# A nanobody against the helix and strand of a STAS domain

The surface covered by this nanobody, on a STAS domain-containing protein from Geodermatophilus, consisted mainly of a leucine-rich helix and a neighbouring strand. All structures and binding outcomes here were computed, and none was measured.

Target sequence: MSQGTADTTTSGDPWTGADTRPQAPSFTATLDQVHGVVRTRGHLDALAADLLSGSIVALQRQGHRELTVQLRPLATIDADARRLLTDLAGRLAVDGVRLTFE

Starting nanobody: QVQLVESGGGLVQAGGSLRLSCAASGFTSSIGTMGWYRQAPGKQRELVAAIGFLGTTGYGDSVKGRFTISRGNAKNTVYLQMNSLSVEDTAVYYCARLRGTEGFGLGPLFVSYWGQGTQVTVSS

Predicted complex (target, then binder):
């Protein structure tokens, strides 16, 4: 009976049946240190938000007064991650640094 | 000179526990984001656990609920508590400091410094 085992992927990988759980995309980011922009890919869980916070603080220490995080397509954010980054934005504002998310 | 020195590896029976330690020295600033990675024979090096700049922790799926990463107070030391060990946990475990500039992530290519590794062997 193929109904519960039908493969809906668009391309075959001979190893697809070895692990039935899909792997989540890894979080990654790139830094544009000239413009104070961080571009992210993948799901923003609390650890990813912590990593991002470290990079944002590093950009602040380089003298940036306006920092932007660009959340690239299909980005999702856990509540913990949003809270952590919102808290960071508040702390930076006390220091005269504007952090925005796009 | 920058060094990451692991300790606490060894032979343990299945179901047992070990605690790994990583002492960091030679850094001129805070130790930043640290992680533990492991490599079993014939496999790629994989993330086990990481602890971020603000103390947030994260774990590989196969170790969630069994392993705990932590940071020592006032010291540049990171620990990995490993409980309920099984044969699949047998590997060389590496302490690592992750890069925070130009590009970052949790994969091994984003590691700036590696320790020498400590062997963990779990017998059935």

Numbering runs sequentially along each chain, without an antibody scheme. At the start, the binder's CDR2 loop hydrogen-bonded to target D50 through the backbone of residues 53 to 56. In CDR3, binder E102 and F104 paired their backbones with target L31 and A29, while the F104 ring lay between strand and helix.

Each candidate was made from the best design so far, and its swaps were carried forward only if it came out ahead.

## Glycines facing the helix and strand

The first candidate combined G52N, G58Y and G103F. Binder G52 had grazed target L47 and D50, G58 target L47, and G103 target A29 and T30. The modelled interface deteriorated sharply, and no reliable pose emerged. Added bulk or reduced backbone freedom may have been responsible.

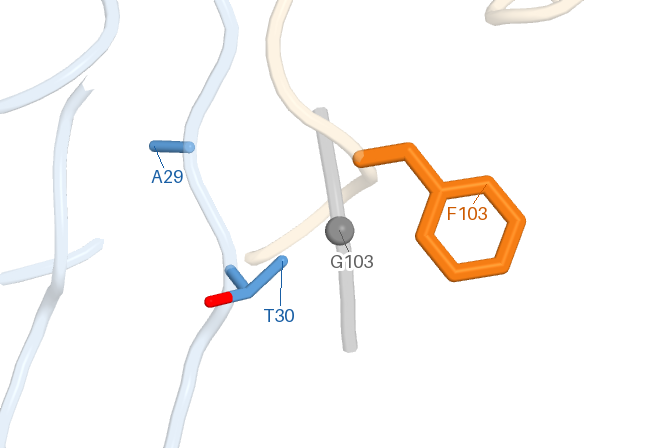
G103F is overlaid on the earlier pose, with the old residue gray, the new one orange, and target A29 and T30 blue. Dashes in these pictures mark polar contacts in a single prediction; the text counts only contacts that most of the models share.

G52E and G100V replaced the glycine near target L47 and D50 and another that brushed target L31 and S55. This was a far poorer predicted binder. It could not be placed with confidence, though repulsion between the new glutamate and target D50 was one plausible cause.

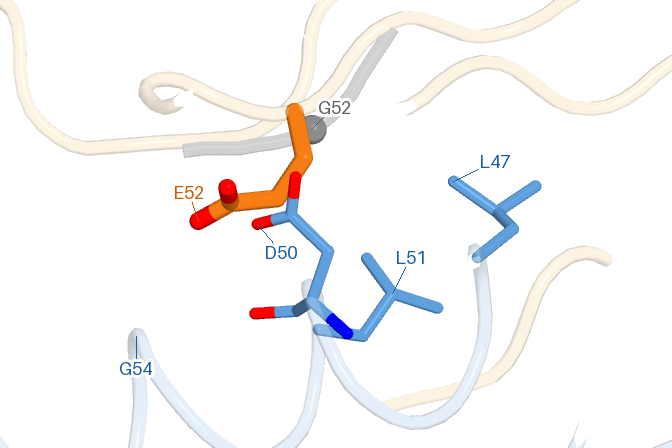
G52E is overlaid on the earlier pose beside target L47, D50, L51 and G54.

G100P and G103E changed the CDR3 glycines lying lightly against target L31 and S55 and target A29 and T30, respectively. The candidate came out far ahead in the prediction, and both swaps were kept. Binder E103 packed against target T30, while P100 made only glancing contact. Binder I31 gained packing on target G54, A58 and R61, although binder T33, T56 and F104 each lost some. Proline may have stiffened the loop while glutamate covered more of the strand, but their contributions were not separated.

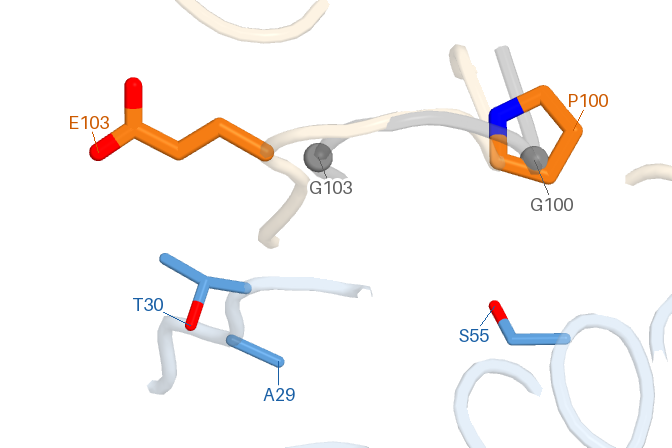
G100P and G103E appear with target A29, T30 and S55.

In G55R with G105K, the first glycine had bonded through its backbone to target D50, and the second had skimmed target F27, T28 and L51. The result was greatly inferior by the score. No dependable pose remained, perhaps because these closely fitted loops could not accommodate long, charged side chains.

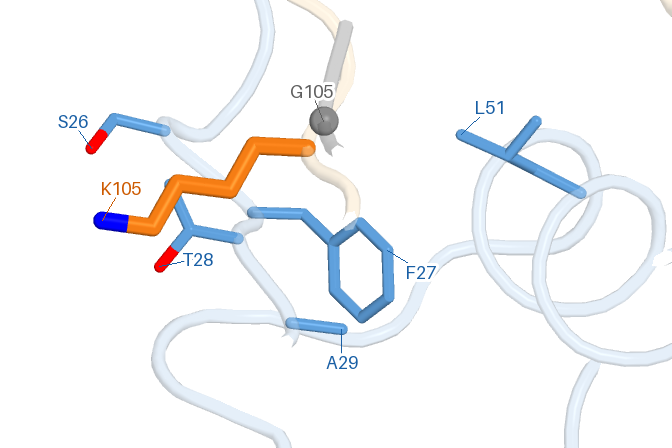
G105K is overlaid on the earlier pose near target F27, T28 and L51.

T33A, G55H and G58M altered the glycine bonded to target D50, along with the faint contacts of binder T33 with target L51 and binder G58 with target L47. The modelled interface deteriorated greatly. Binder H55 kept the backbone bond and M58 packed against target L47, but the pose shifted and binder I31 left target A58 and R61. The larger residues may have displaced the nanobody.

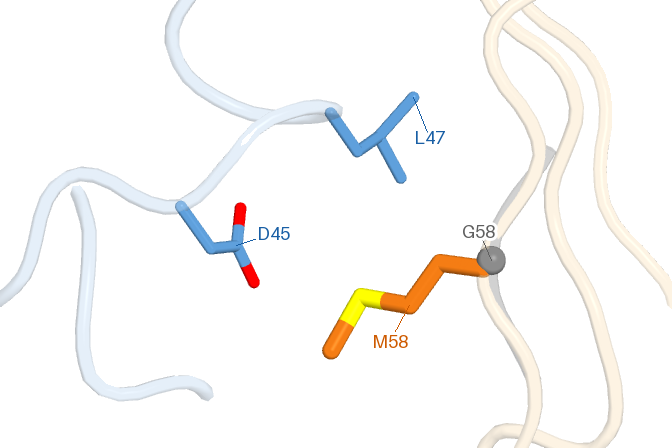
G58M appears near target D45 and L47, with the old binder overlaid on the new pose.

G55D and G105P again replaced the glycines at target D50 and beside target F27, T28 and L51. This candidate fell far behind in the prediction. The backbone bond survived, binder P105 met target T28, and binder E102 hydrogen-bonded to target Q33. However, the pose moved and binder I31 lost its helix packing. Glycine adopts backbone angles that other residues resist, which may have mattered at either position.

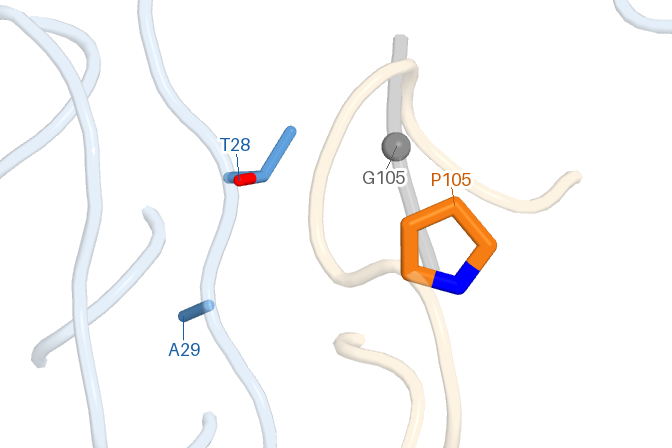
G105P appears beside target T28 and A29, with the old binder overlaid on the new pose.

## Nonpolar contacts on either side of the helix

A50L, L54M and E102V came together. Binder A50 had rested on target L47, L54 on target D50, S53 and L84, and E102 had paired with target L31. The candidate was a much poorer predicted binder. The backbone bonds and the contact with target L47 persisted, but binder M54 no longer packed against target S53 or L84. Branched leucine possibly fitted that patch better than flexible methionine.

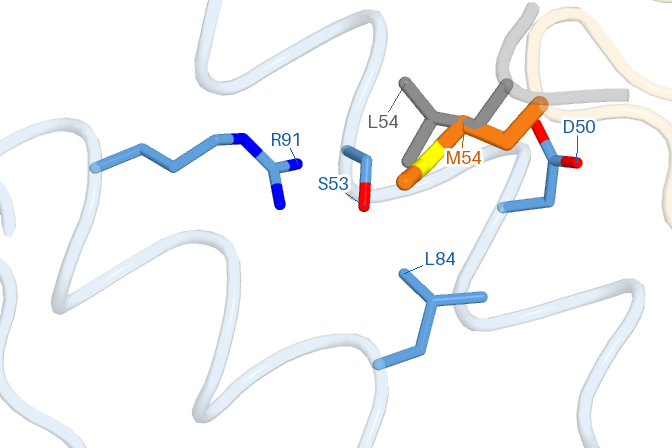
L54M is shown with target D50, S53, L84 and R91.

L54N, G58F and F104S changed the same leucine, the glycine near target L47, and the ring lodged among target F27, A29, V38, L51, L52 and S55. By the score, the outcome was far inferior, and its pose was uncertain. Replacing large nonpolar side chains with small polar ones probably sacrificed buried surface.

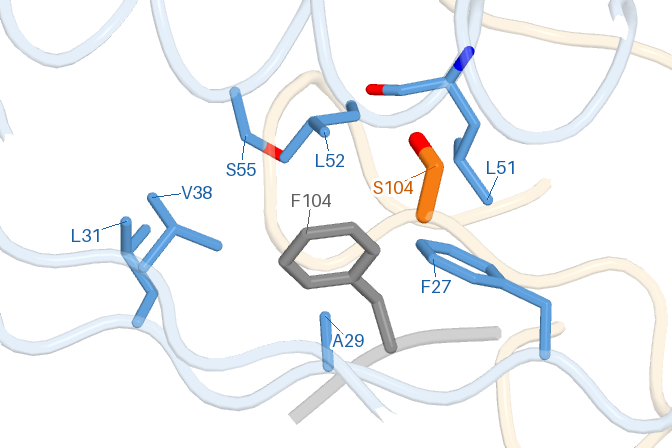
F104S is overlaid on the earlier pose among target F27, A29, V38, L51 and L52.

E103I and F104W replaced the glutamate on target T30 and the ring between strand and helix. The modelled interface deteriorated severely. Binder W104 hydrogen-bonded to target S55 but lost target V38, I103 only grazed the strand, and binder I31 came off the helix. The indole may have been too large to seat as phenylalanine had, although the lost packing at position 103 could also have contributed.

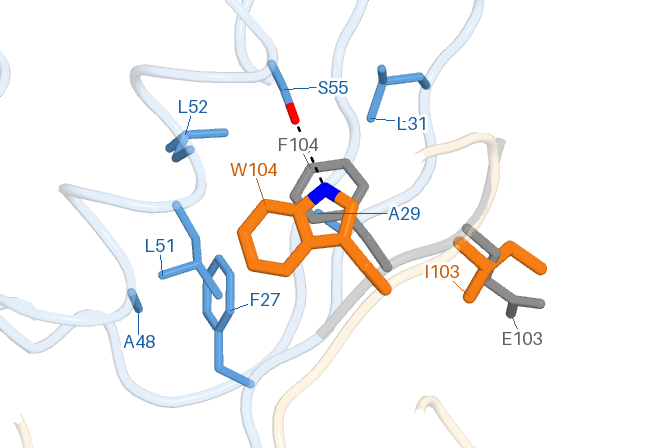
F104W and E103I appear with target F27, A29, L51, L52 and S55.

## CDR1 and the strand edge

I31T and F110S replaced an isoleucine touching target G54, V57, A58 and R61 and a phenylalanine on target T28. The candidate came out behind in the prediction. Neither new residue held a steady contact, and the pose shifted. Losing packing on both helix and strand was the likely cost.

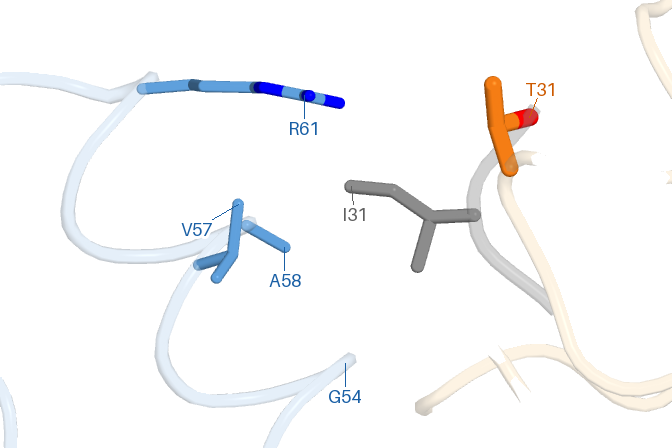
I31T is shown with target G54, V57, A58 and R61.

The same I31T swap at the helix was then paired with E102L, whose position bonded through the backbone to target L31. This made a poorer predicted binder. Binder L102 kept that bond and packed against target Q33, but binder T31 had no lasting contact and F53 lost target V57. The added packing apparently did not offset the losses on the helix.

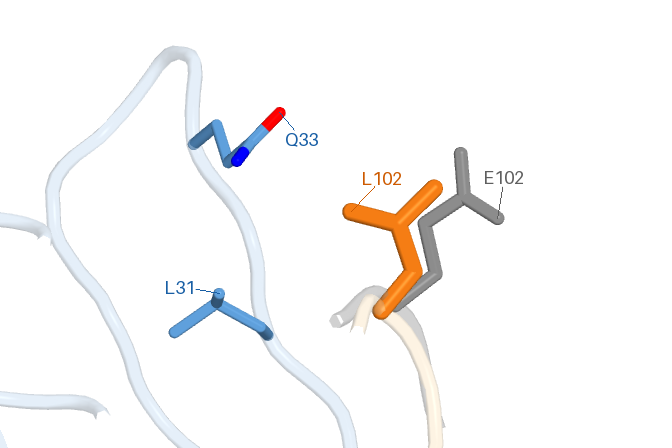
E102L is shown beside target L31 and Q33.

E103G removed the side chain on target T30, while G105S added one near target F27, T28 and L51. The prediction put this candidate far behind. Binder G103 merely skimmed the strand, and S105 packed against target T28. Binder S29 gained a hydrogen bond to target R61, but packing was lost between binder I31 and target A58, binder A50 and target L47, and binder L54 and target L84. Small changes flanking binder F104 seemed to spread across the interface.

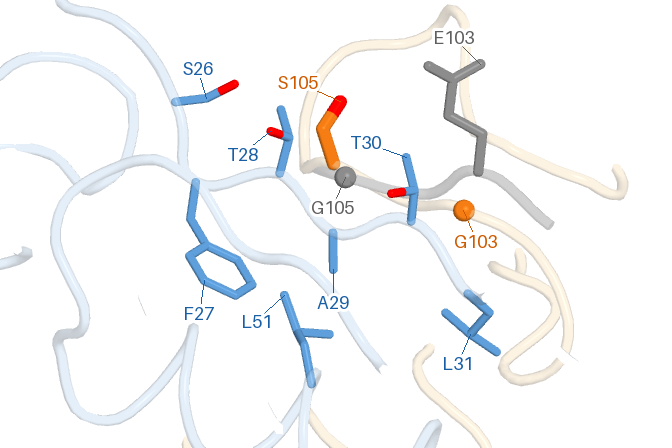
G105S and E103G appear along target S26 to L31, with target L51 nearby.

## CDR2 and the helix around target D50

F53Y, L54Y and G58I altered the ring on target G54 and V57, the leucine on target D50, S53 and L84, and the glycine by target L47. The candidate proved far inferior by the score. No trustworthy pose was found, so crowding by the larger side chains was only a possible explanation.

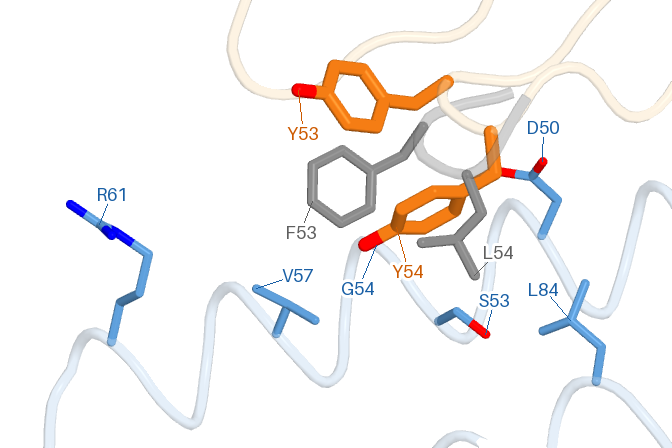
L54Y and F53Y appear with target D50, S53, G54, V57 and L84.

F53L and L54K changed the same neighbouring pair, whose backbones had both bonded to target D50. The modelled interface deteriorated steeply, leaving the binder without a convincing placement. Removing the ring and bringing a charge toward nonpolar target L84 may both have hurt.

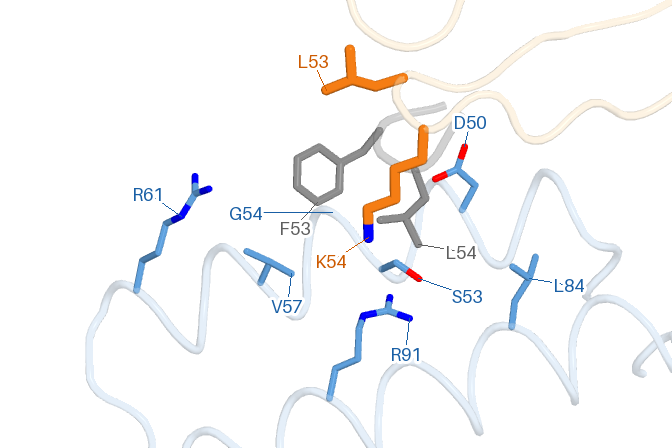
L54K and F53L appear with target D50, G54, V57, L84 and R91.

I31Y and T56V replaced the isoleucine on the helix and a threonine that touched target A46 and hydrogen-bonded to target D50. The result was a poorer predicted binder. Binder V56 kept the backbone bond and added packing on target L47, but without a hydroxyl it lost the side-chain bond. Binder Y31 made no stable contact, and L54 left target L84. Any of these losses could have contributed.

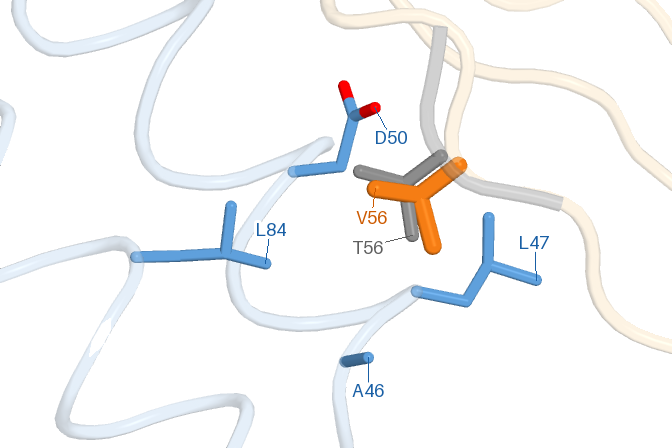
T56V is shown with target A46, L47, D50 and L84.

L54W and G105V enlarged the leucine against target D50, S53 and L84 and the glycine near target T28. This candidate trailed far behind in the prediction, with no reliable pose. Either site may have lacked room, in keeping with the other candidates altered at these positions.

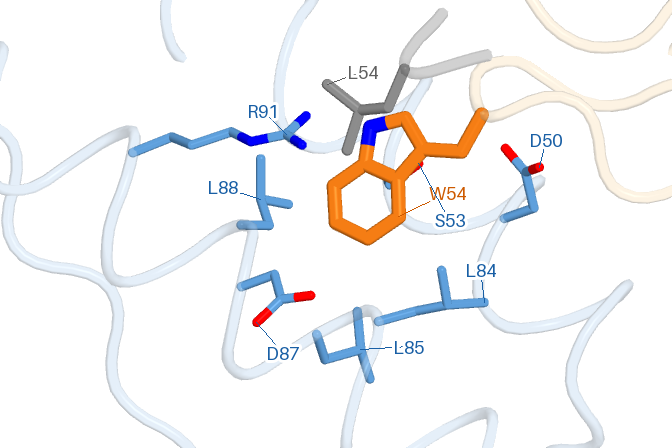
L54W is shown among target D50, S53, L84, L88 and R91.

## Along the helix from target R61 to L47

I31Y with T101I changed the isoleucine on target G54, V57, A58 and R61 and a threonine that brushed target L31. The modelled interface deteriorated. Binder I101 touched as lightly as threonine had, while Y31 again found no steady partner, making the lost helix packing the likelier cause.

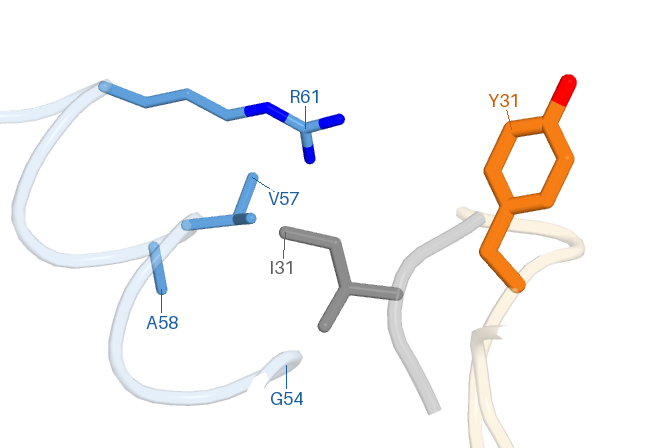
I31Y is shown with target G54, V57, A58 and R61.

S30D, I31T and R99E replaced a serine grazing target R61, the same isoleucine, and an arginine with no consistent target contact. The candidate was superior by the score and became the best design so far. Binder D30 formed a salt bridge with target R61, T31 packed against target G54 and V57, and E99 stayed off the target. The salt bridge may have held CDR1 close enough for threonine to make the contacts it had lacked in earlier candidates, though no swap was tested alone.

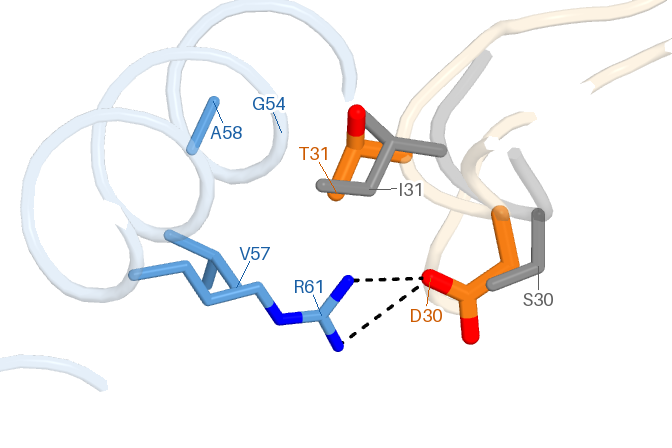
I31T and S30D appear with target G54, V57, A58 and R61.

L98V and L106F changed one leucine without a steady contact and another resting on target L47 and L51. The modelled interface improved, and both swaps were kept. Binder F106 covered target L47, A48 and L51, and binder V98 and P100 both packed against target L51, while binder L54 lost target S53. Together, the swaps probably buried this nonpolar stretch of helix more completely.

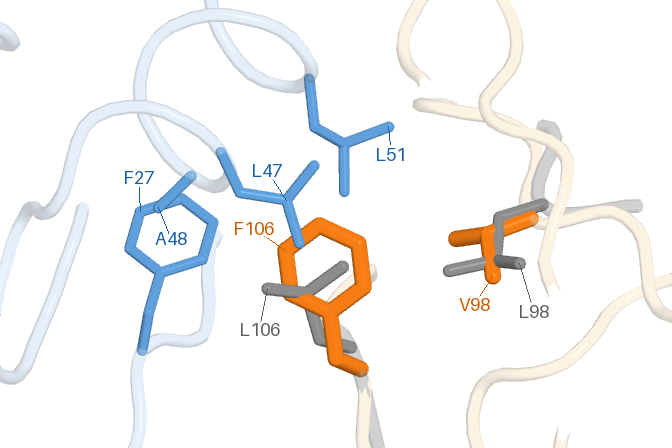
L106F and L98V appear with target F27, L47, A48 and L51.

## The interface as a whole

That candidate was the best overall and a far better predicted binder than the start. It carried S30D, I31T, L98V, R99E, G100P, E103 from the G103E swap, and L106F.

Final nanobody: QVQLVESGGGLVQAGGSLRLSCAASGFTSDTGTMGWYRQAPGKQRELVAAIGFLGTTGYGDSVKGRFTISRGNAKNTVYLQMNSLSVEDTAVYYCARVEPTEEFGFGPLFVSYWGQGTQVTVSS

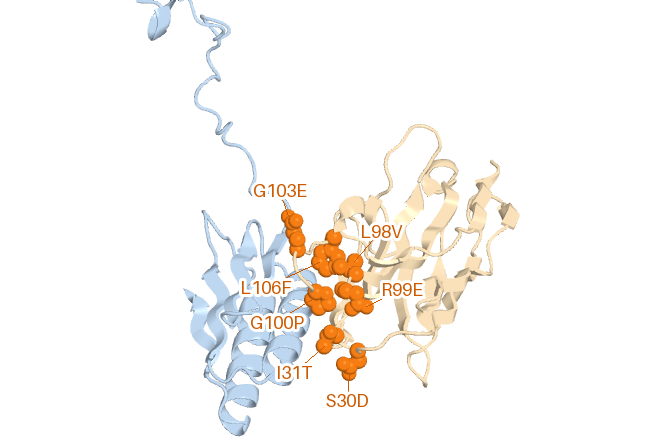
The final complex shows the target in pale blue and the binder in pale orange, with side chains that differ from the start as orange spheres.

The predictions favored a CDR2 that surrounded target D50 with backbone hydrogen bonds and the hydroxyl of binder T56, flanked by nonpolar F53 and L54. Along the strand, they favored backbone pairing through binder positions 102 and 104, with phenylalanine at 104 reaching toward the helix, and proline at 100 together with glutamate at 103. Valine at binder 98 with phenylalanine at 106 suited the nonpolar patch around target L47 and L51. In CDR1, the preferred arrangement was an acidic residue at 30 facing target R61, beside a modest, branched side chain at 31 that stayed on the helix.

The predictions disfavored candidates that replaced binder G52, G55, G58 or G105, exchanged F53, L54 or F104, or left position 31 out of contact. Because swaps always came in groups, these cautions applied to combinations more firmly than to any single residue. Across the series, new contacts tended to be favored only when the established ones on the helix and strand largely survived.